A binder for this site on the DUF6497 family protein from Roseovarius faced a mixed chemical problem: covering aromatic and other nonpolar side chains while accommodating acidic and basic neighbors. All structures and binding effects described here were computed, not measured.

Target sequence: MSFLALPSVAEPVTLPSGGQVDLHEILTESGDDAKVTRLRYVTIGYAPDAAGQDSTLRDATFLCQNRALPILSQPTDGQTIIISLADRAAPFGVMDASVAQIFEVFTVRNDTCIWEAF

Starting nanobody: QVQLVESGGGLVQAGGSLRLSCAASGARVSRLITTWFRQAPGKEREFVAAVNPFLDSTTYLPSVKGRFTISRDNAKNTVYLQMSSLKPEDTAVYYCGGNRGFFSKNPDDYDYWGQGTQVTVSS

Computed backbone of the complex, before any changes:
Amino acid sequence: MSFLALPSVAEPVTLPSGGQVDLHEILTESGDDAKVTRLRYVTIGYAPDAAGQDSTLRDATFLCQNRALPILSQPTDGQTIIISLADRAAPFGVMDASVAQIFEVFTVRNDTCIWEAF
Amino acid sequence: QVQLVESGGGLVQAGGSLRLSCAASGARVSRLITTWFRQAPGKEREFVAAVNPFLDSTTYLPSVKGRFTISRDNAKNTVYLQMSSLKPEDTAVYYCGGNRGFFSKNPDDYDYWGQGTQVTVSS
């Protein structure tokens, strides 16, 4: 019996917090003034912790800077990147309180993800 | 500092309509998950409706779905709750709560609150 090696699927990302995530979906849309790109991550073996929002911001910033920008072939100054972390895959646009899901928003400036304070 | 200010409450007969406003300052409603809660005398605060600007979506307490509509006006930095076909059981103080980055039906998870606005529905 011969074994065929299959190509590797994308590996999970290890976050500064120590947690791991898989990229579930990338969505790109034009906003009123700028392009919006959403990178939707699913956590592996844990739920994102809303009470630990500083830790979650650090993880989302890492994902924006070290994964989102490289994935975008030519990010545009002023482009918006939204990072989401969810404990399970859910269809985009569905608000379900049983899904732990956290969002962070960044603006791209000079190949840098700038956190957008609310 | 973030402030939320509710307005638009009042006395209305059953079957009537009201529109509540939640005006924000110190934060953009395009960057908050804004949620309406209500509290009737002797009861706990209960979730009514929410708008999540990161998903461009809304959700409702089942008993108000089809009668209430939550909406967001970014230019006025205000979230609205349009209430129609009001019933006496809708009588309560209505509060808007704001939260950064996540949705919850639990009032304890919200960082920012208005003072509340009274809605009284007479039979």
């Amino acid at each position: 019996m011969s074994f065929l090696a299959l190509p590797s699927v994308a590996e999970p990302v290890t976050l500064p917090s120590g947690g791991q995530v898989d990229l579930h979906e990338i969505l790109t849309e034009s906003g009123d003034d700028a392009k919006v790109t959403r990178l939707r991550y699913v956590t592996i073996g844990y739920a994102p912790d809303a009470a630990g929002q500083d830790s979650t911001l650090r993880d989302a910033t890492f994902l924006c800077q070290n994964r989102a920008l490289p994935i975008l072939s030519q990010p545009t100054d002023g482009q918006t990147i939204i990072i989401s972390l969810a404990d399970r895959a859910a269809p985009f646009g569905v608000m379900d309180a049983s899904v732990a899901q956290i969002f962070e928003v960044f603006t791209v400036r000079n190949d840098t993800c700038i956190w957008e304070a609310f | 500092q973030v402030q939320l200010v509710e307005s638009g409450g009042g006395l209305v007969q059953a079957g009537g309509s009201l529109r509540l406003s939640c005006a924000a300052s110190g934060a953009r409603v395009s960057r908050l998950i804004t949620t309406w809660f209500r509290q009737a005398p002797g009861k706990e605060r209960e979730f009514v409706a929410a708008v999540n600007p990161f998903l461009d979506s809304t959700t409702y307490l089942p008993s108000v779905k089809g009668r209430f509509t939550i909406s967001r006006d970014n230019a006025k930095n205000t979230v609205y709750l349009q209430m129609s076909s009001l019933k006496p059981e809708d009588t309560a103080v209505y509060y808007c709560g704001g939260n950064r980055g996540f949705f919850s039906k639990n009032p304890d998870d919200y960082d920012y609150w208005g003072q509340g606005t009274q809605v009284t529905v007479s039979s």

Residues are numbered sequentially along each chain, without antibody numbering. Each design was compared with its parent, the best sequence up to that point.

## Design 1: F103G

Binder Phe103, in CDR3, lay against target Met95 and Ala97. On this prediction, F103G made binding much weaker. No reliable pose emerged, probably because glycine left nothing to cover that nonpolar patch.

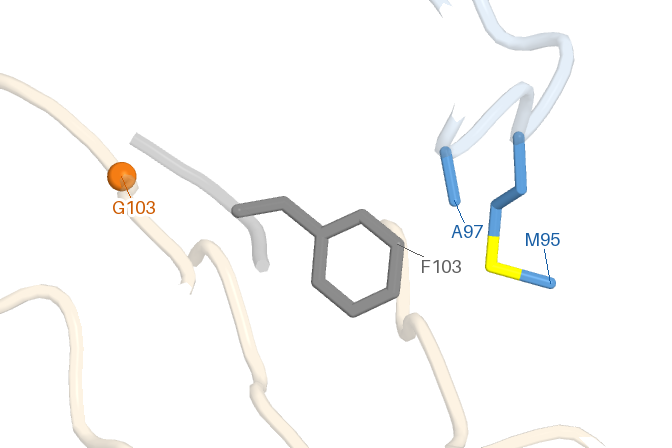
F103G near target Met95 and Ala97, with the old side chain gray, the new one orange and target residues blue. These views use one predicted model apiece and draw its polar contacts as dashes; the text follows the consensus of the predictions, so the two can differ.

## Design 2: F54I

Binder Phe54, in CDR2, touched target Phe103 and Val105, and its backbone hydrogen-bonded to target Arg38. Once F54I was in the sequence, predicted affinity was far lower. Isoleucine kept these contacts and reached target Ile82, while binder Ser57 stopped packing against target Gly93. A branched side chain may have fitted less well than a flat ring.

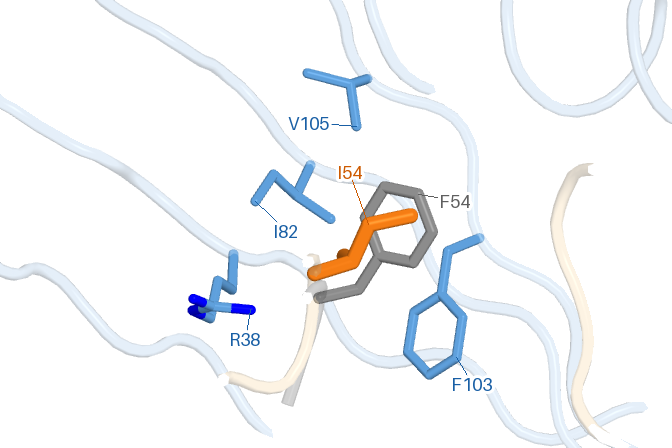
F54I with target Arg38, Ile82, Phe103 and Val105.

## Design 3: R100L

In CDR3, binder Arg100 hydrogen-bonded to target Gln53, paired with Glu104 and rested against Phe118. When we introduced R100L, we saw looser predicted binding. Leucine retained only the Phe118 contact, which binder Leu32 lost. The missing hydrogen bond and salt bridge were the likely cost.

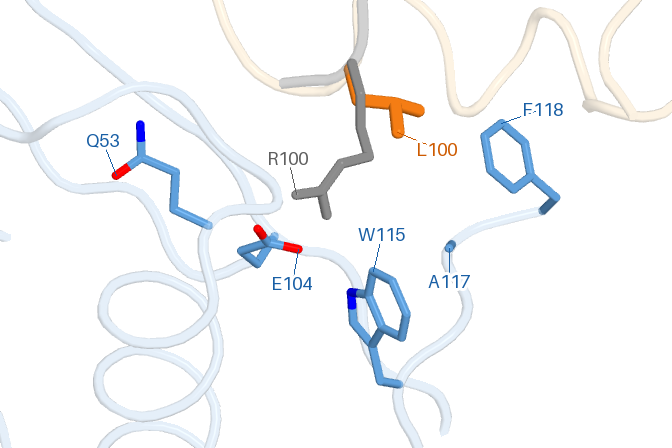
R100L with target Gln53, Glu104 and Phe118.

## Design 4: F54L and F102P

F54L replaced the ring beside target Phe103 and Val105, and F102P replaced a CDR3 ring touching target Ala50 and Ile102. The pair pushed predicted binding sharply downward, leaving no trustworthy pose. Either lost ring, or proline's backbone constraint, could have been responsible.

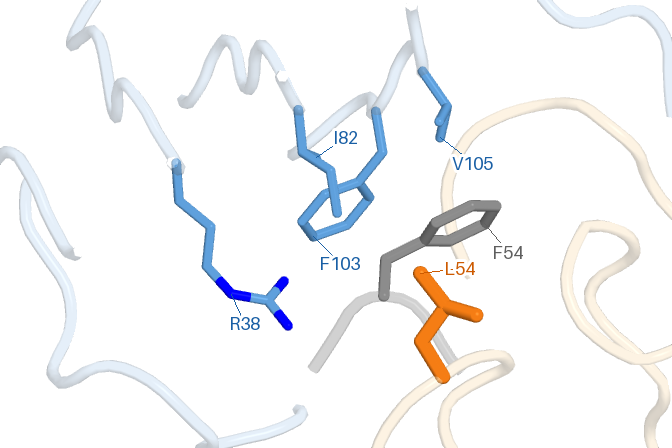
F54L, overlaid on the parent's pose, with target Arg38, Phe103 and Val105.

## Design 5: R31I and T59W

Binder Arg31, in CDR1, contacted target Val105, Glu116 and Phe118, while Thr59, in CDR2, touched target Met95. With R31I and T59W in place, modelled binding was much weaker than the parent's. The pose was uncertain. Losing a positive charge near Glu116 and crowding Met95 were both plausible causes.

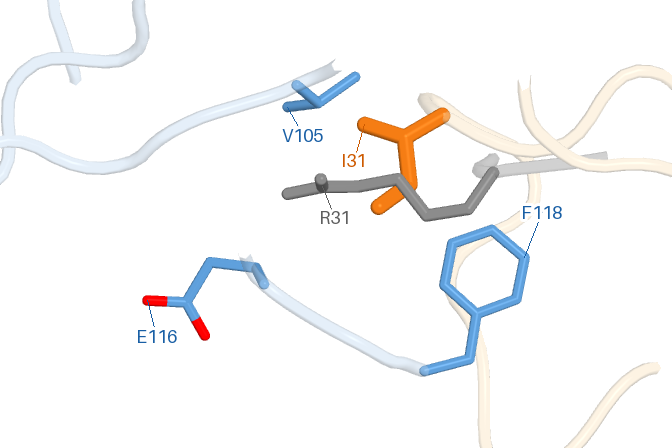
R31I with target Val105, Glu116 and Phe118.

## Design 6: L32D and A50W

Binder Leu32, in CDR1, rested on target Phe118, and binder Ala50, in CDR2, grazed target Met95. L32D with A50W was predicted to weaken binding greatly. No dependable pose resulted. Aspartate may have suited the aromatic surface poorly, or tryptophan may have lacked room.

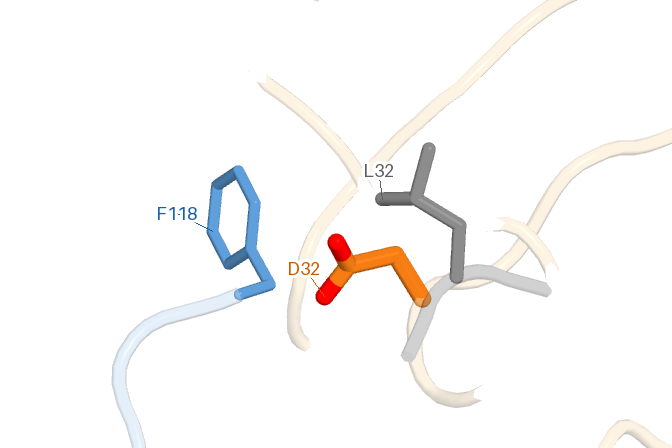
L32D, overlaid on the parent's pose, with target Phe118.

## Design 7: N52S

Binder Asn52, in CDR2, sat against target Met95. Once N52S was present, computed affinity was much lower, and the complex could not be modelled confidently. One contact hardly explained so large an effect; asparagine may also have supported the loop's shape.

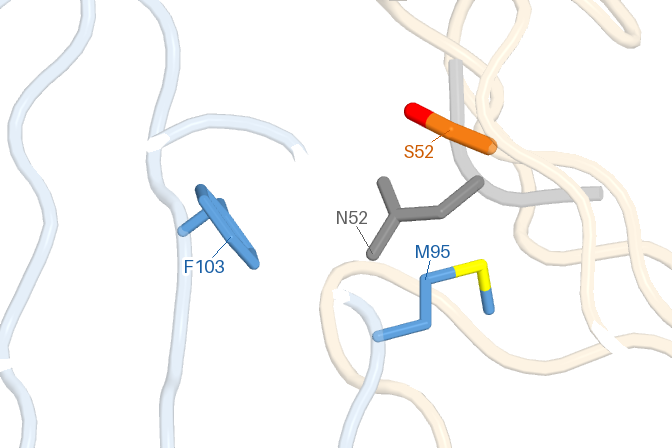
N52S, overlaid on the parent's pose, with target Met95 and Phe103.

## Design 8: F103M

This mutation returned to the binder ring covering target Met95 and Ala97. Introducing F103M gave far looser predicted binding, with no reliable pose. Taken with the glycine result, this suggested that the patch needed a broad, rigid ring, which flexible methionine could not imitate.

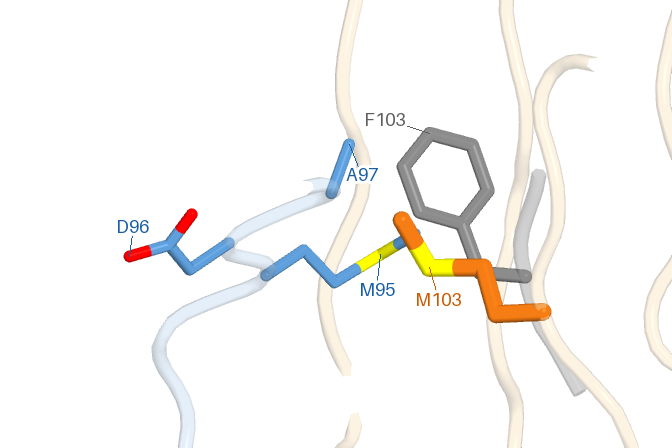
F103M with target Met95, Asp96 and Ala97.

## Design 9: F102Y and D109N

Binder Phe102 touched target Ala50 and Ile102, whereas Asp109, also in CDR3, had no stable partner. Together, F102Y and D109N pushed predicted binding upward, and this design became the parent. Tyrosine kept the ring's contacts and added target Asp49, while asparagine met target Ala50. The added hydroxyl or the removal of negative charge near Asp49 may have helped, but their contributions were not separated.

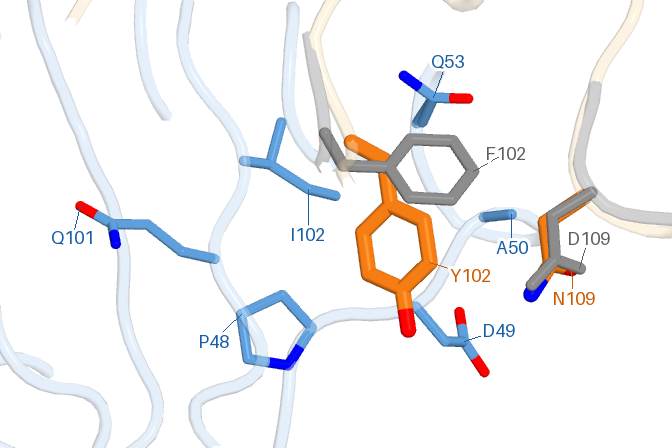
F102Y and D109N with target Asp49, Ala50 and Ile102.

## Design 10: K105T

Binder Lys105, in CDR3, leaned on target Ala97. With K105T in place, predicted binding was stronger than the parent's, and the mutation was carried forward. Threonine only brushed Ala97, so the contacts did not explain the gain.

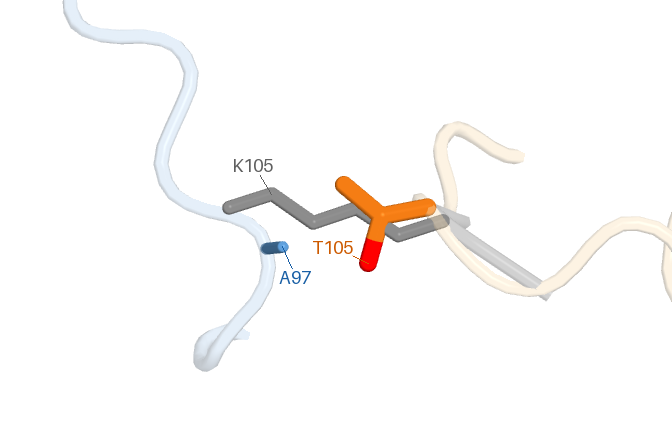
K105T with target Ala97.

## Design 11: A50L and V51R

Binder Ala50 and Val51, in CDR2, each made only marginal contact with target Met95. On this prediction, A50L with V51R made binding much weaker. No convincing pose remained. Either larger side chain might have disturbed the nanobody's own packing.

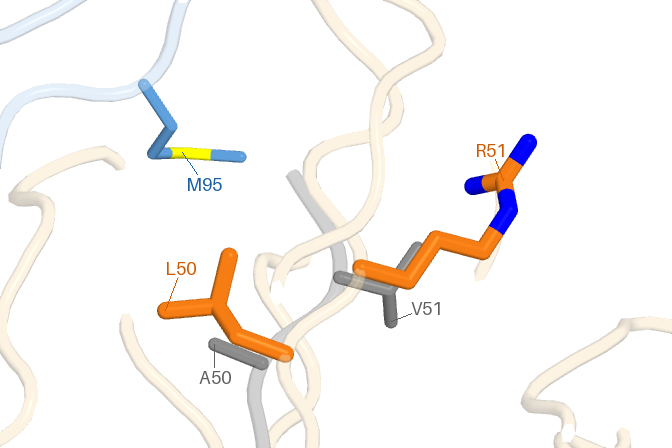
A50L and V51R with target Met95.

## Design 12: F54W

Binder Phe54 still lay against target Phe103 and Val105. Once F54W was in the sequence, expected affinity was far lower. Tryptophan preserved those contacts and the backbone bond to target Arg38, but a salt bridge the parent made between binder Arg100 and target Asp54 disappeared. The larger ring may have shifted the binder; aromaticity alone seemed insufficient.

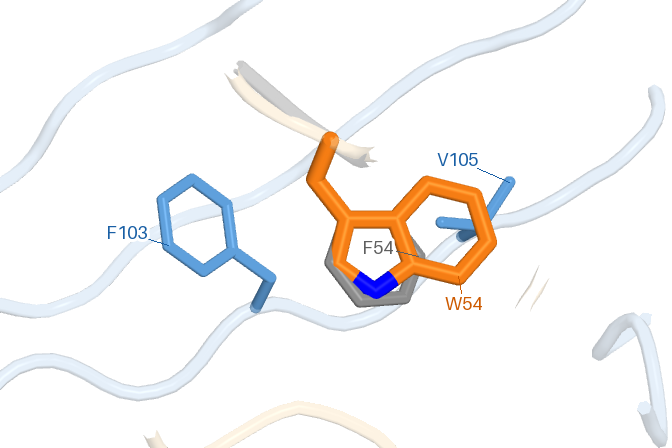
F54W with target Phe103 and Val105.

## Design 13: Y102R

Binder Tyr102 contacted target Asp49, Ala50, Ala100 and Ile102. With Y102R, we saw much looser modelled binding. Arginine formed a salt bridge with Asp49 but left Ala50 and Ile102. Binder Val2 gained target Phe118, while binder Asn99 and Arg100 lost hydrogen bonds to target Gln53, and the bridge to target Asp54 broke. One new charge pair apparently could not repay these losses.

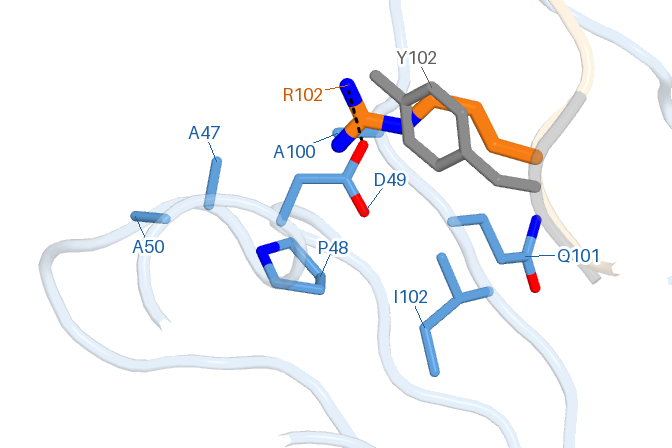
Y102R with target Asp49, Ala50, Ala100 and Ile102.

## Design 14: G101P and N109D

Binder Gly101, in CDR3, made a backbone-to-backbone hydrogen bond with target Phe103, and binder Asn109 touched target Ala50. G101P with N109D drove predicted binding steeply downward. Proline kept the bond and reached target Ile102, but the restored aspartate lost Ala50. The same three links to target Gln53 and Asp54 vanished. Loop strain, the returning charge or both may have been responsible.

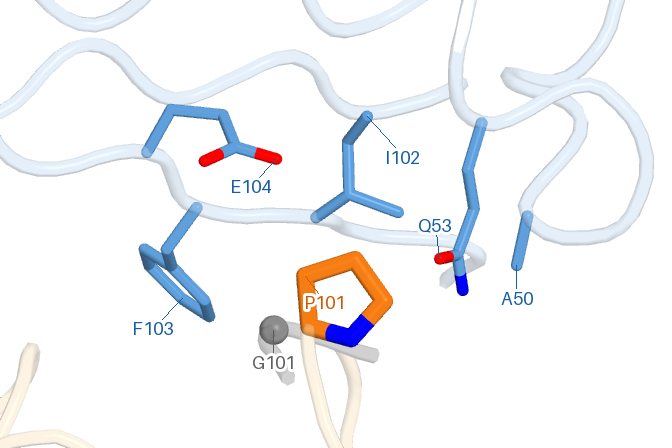
G101P with target Ile102, Phe103 and Glu104.

## Design 15: T59E and Y102W

Binder Thr59 touched target Met95, and Tyr102 spanned target Asp49, Ala50, Ala100 and Ile102. With T59E and Y102W in place, computed binding was far weaker than the parent's. Glutamate kept Met95, but tryptophan lost Asp49. Binder Arg100 and Asn109 lost target Asp54 and Ala50, respectively, although other CDR3 residues gained contacts with target Asp96 and Gln53. Either charge beside methionine or an oversized ring could have hurt.

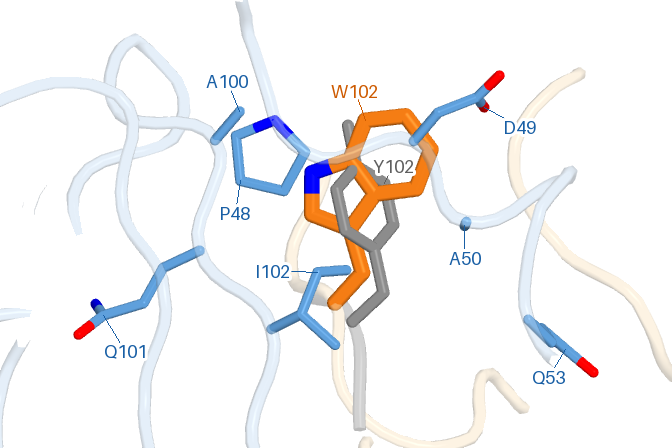
Y102W with target Asp49, Ala50, Ala100 and Ile102.

## Design 16: R31H and F103L

Binder Arg31 lay along target Val105, Glu116 and Phe118, and binder Phe103 covered target Met95 and Ala97. R31H with F103L was predicted to make binding much weaker, and no reliable pose emerged. Earlier results made the lost phenyl ring a suspect, though histidine's shorter reach could have contributed.

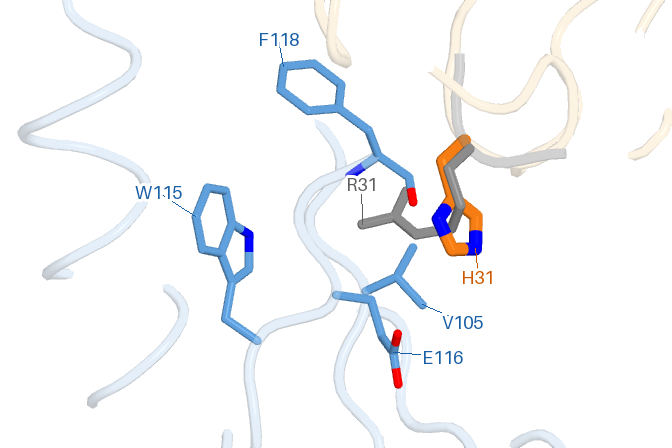
R31H with target Val105, Glu116 and Phe118.

## Design 17: L55D and Y102L

Binder Leu55, in CDR2, touched target Phe92, Gly93 and Phe103, while Tyr102 held its patch around target Ile102. Once L55D and Y102L were present, predicted affinity was much lower. Aspartate lost target Phe103, leucine lost target Ala100, and binder Ser57 lost its hydrogen bond to target Gly93. Scattered new contacts with target Val94, Met95 and Phe118 did not appear to compensate. Either smaller side chain may have left too much uncovered.

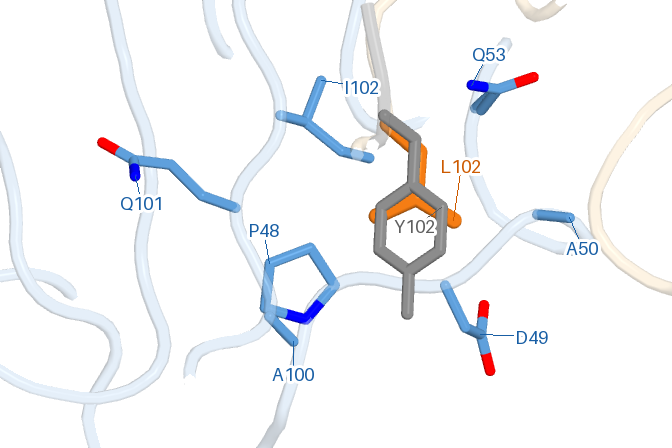
Y102L with target Asp49, Ala50, Ala100 and Ile102.

## Design 18: L55E

Here only binder Leu55, against target Phe92, Gly93 and Phe103, was changed. Introducing L55E gave tighter predicted binding, and the mutation was kept. Glutamate retained all three contacts, formed a salt bridge with target Arg40 and hydrogen-bonded to the Gly93 backbone, which binder Ser57 no longer did. Binder Phe103 also gained target Asp96. With one more methylene than aspartate, glutamate could probably both maintain the packing and reach the arginine.

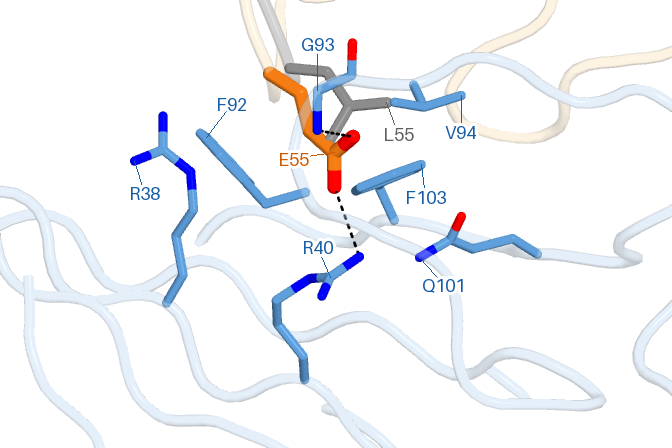
L55E with target Arg40, Phe92, Gly93 and Phe103.

## What the target wants

The best design combined L55E, F102Y, K105T and D109N. It had a confidently modelled interface and was predicted to bind far better than the starting nanobody.

Final sequence: QVQLVESGGGLVQAGGSLRLSCAASGARVSRLITTWFRQAPGKEREFVAAVNPFEDSTTYLPSVKGRFTISRDNAKNTVYLQMSSLKPEDTAVYYCGGNRGYFSTNPDNYDYWGQGTQVTVSS

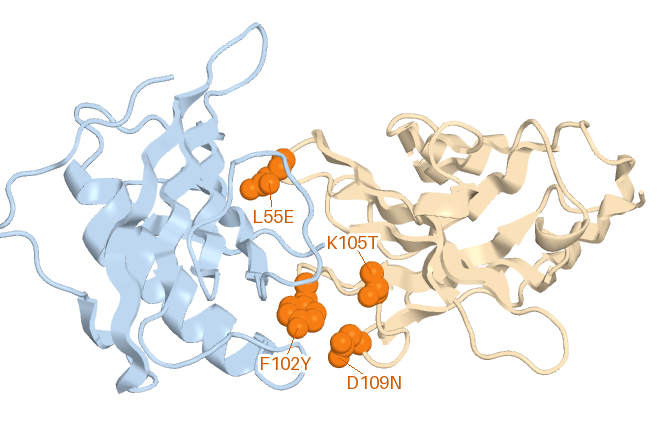
The final complex, with the target pale blue, the binder pale orange and the mutated side chains as orange spheres.

The predictions favored phenylalanine at binder position 54, against target Phe103 and Val105, and at binder position 103, over target Met95 and Ala97. Binder Asn52 was also favored beside Met95. In CDR3, the best arrangement had Arg100 engaging target Gln53, Asp54 and Glu104, Gly101 bonding to the target backbone, and Tyr102 covering target Ile102, accompanied by small Thr105 and neutral Asn109.

At the edges, the predictions favored charges with enough reach: binder Glu55 met target Arg40, while binder Arg28 and Arg31 paired with target Glu116. Binder Leu32 and Tyr112 helped cover target Phe118. The models argued against resizing the key phenylalanines or trading established packing for a salt bridge. Prolines in CDR3 and bulk at binder positions 50 and 51 also looked unfavorable, though these were tested only in paired mutations.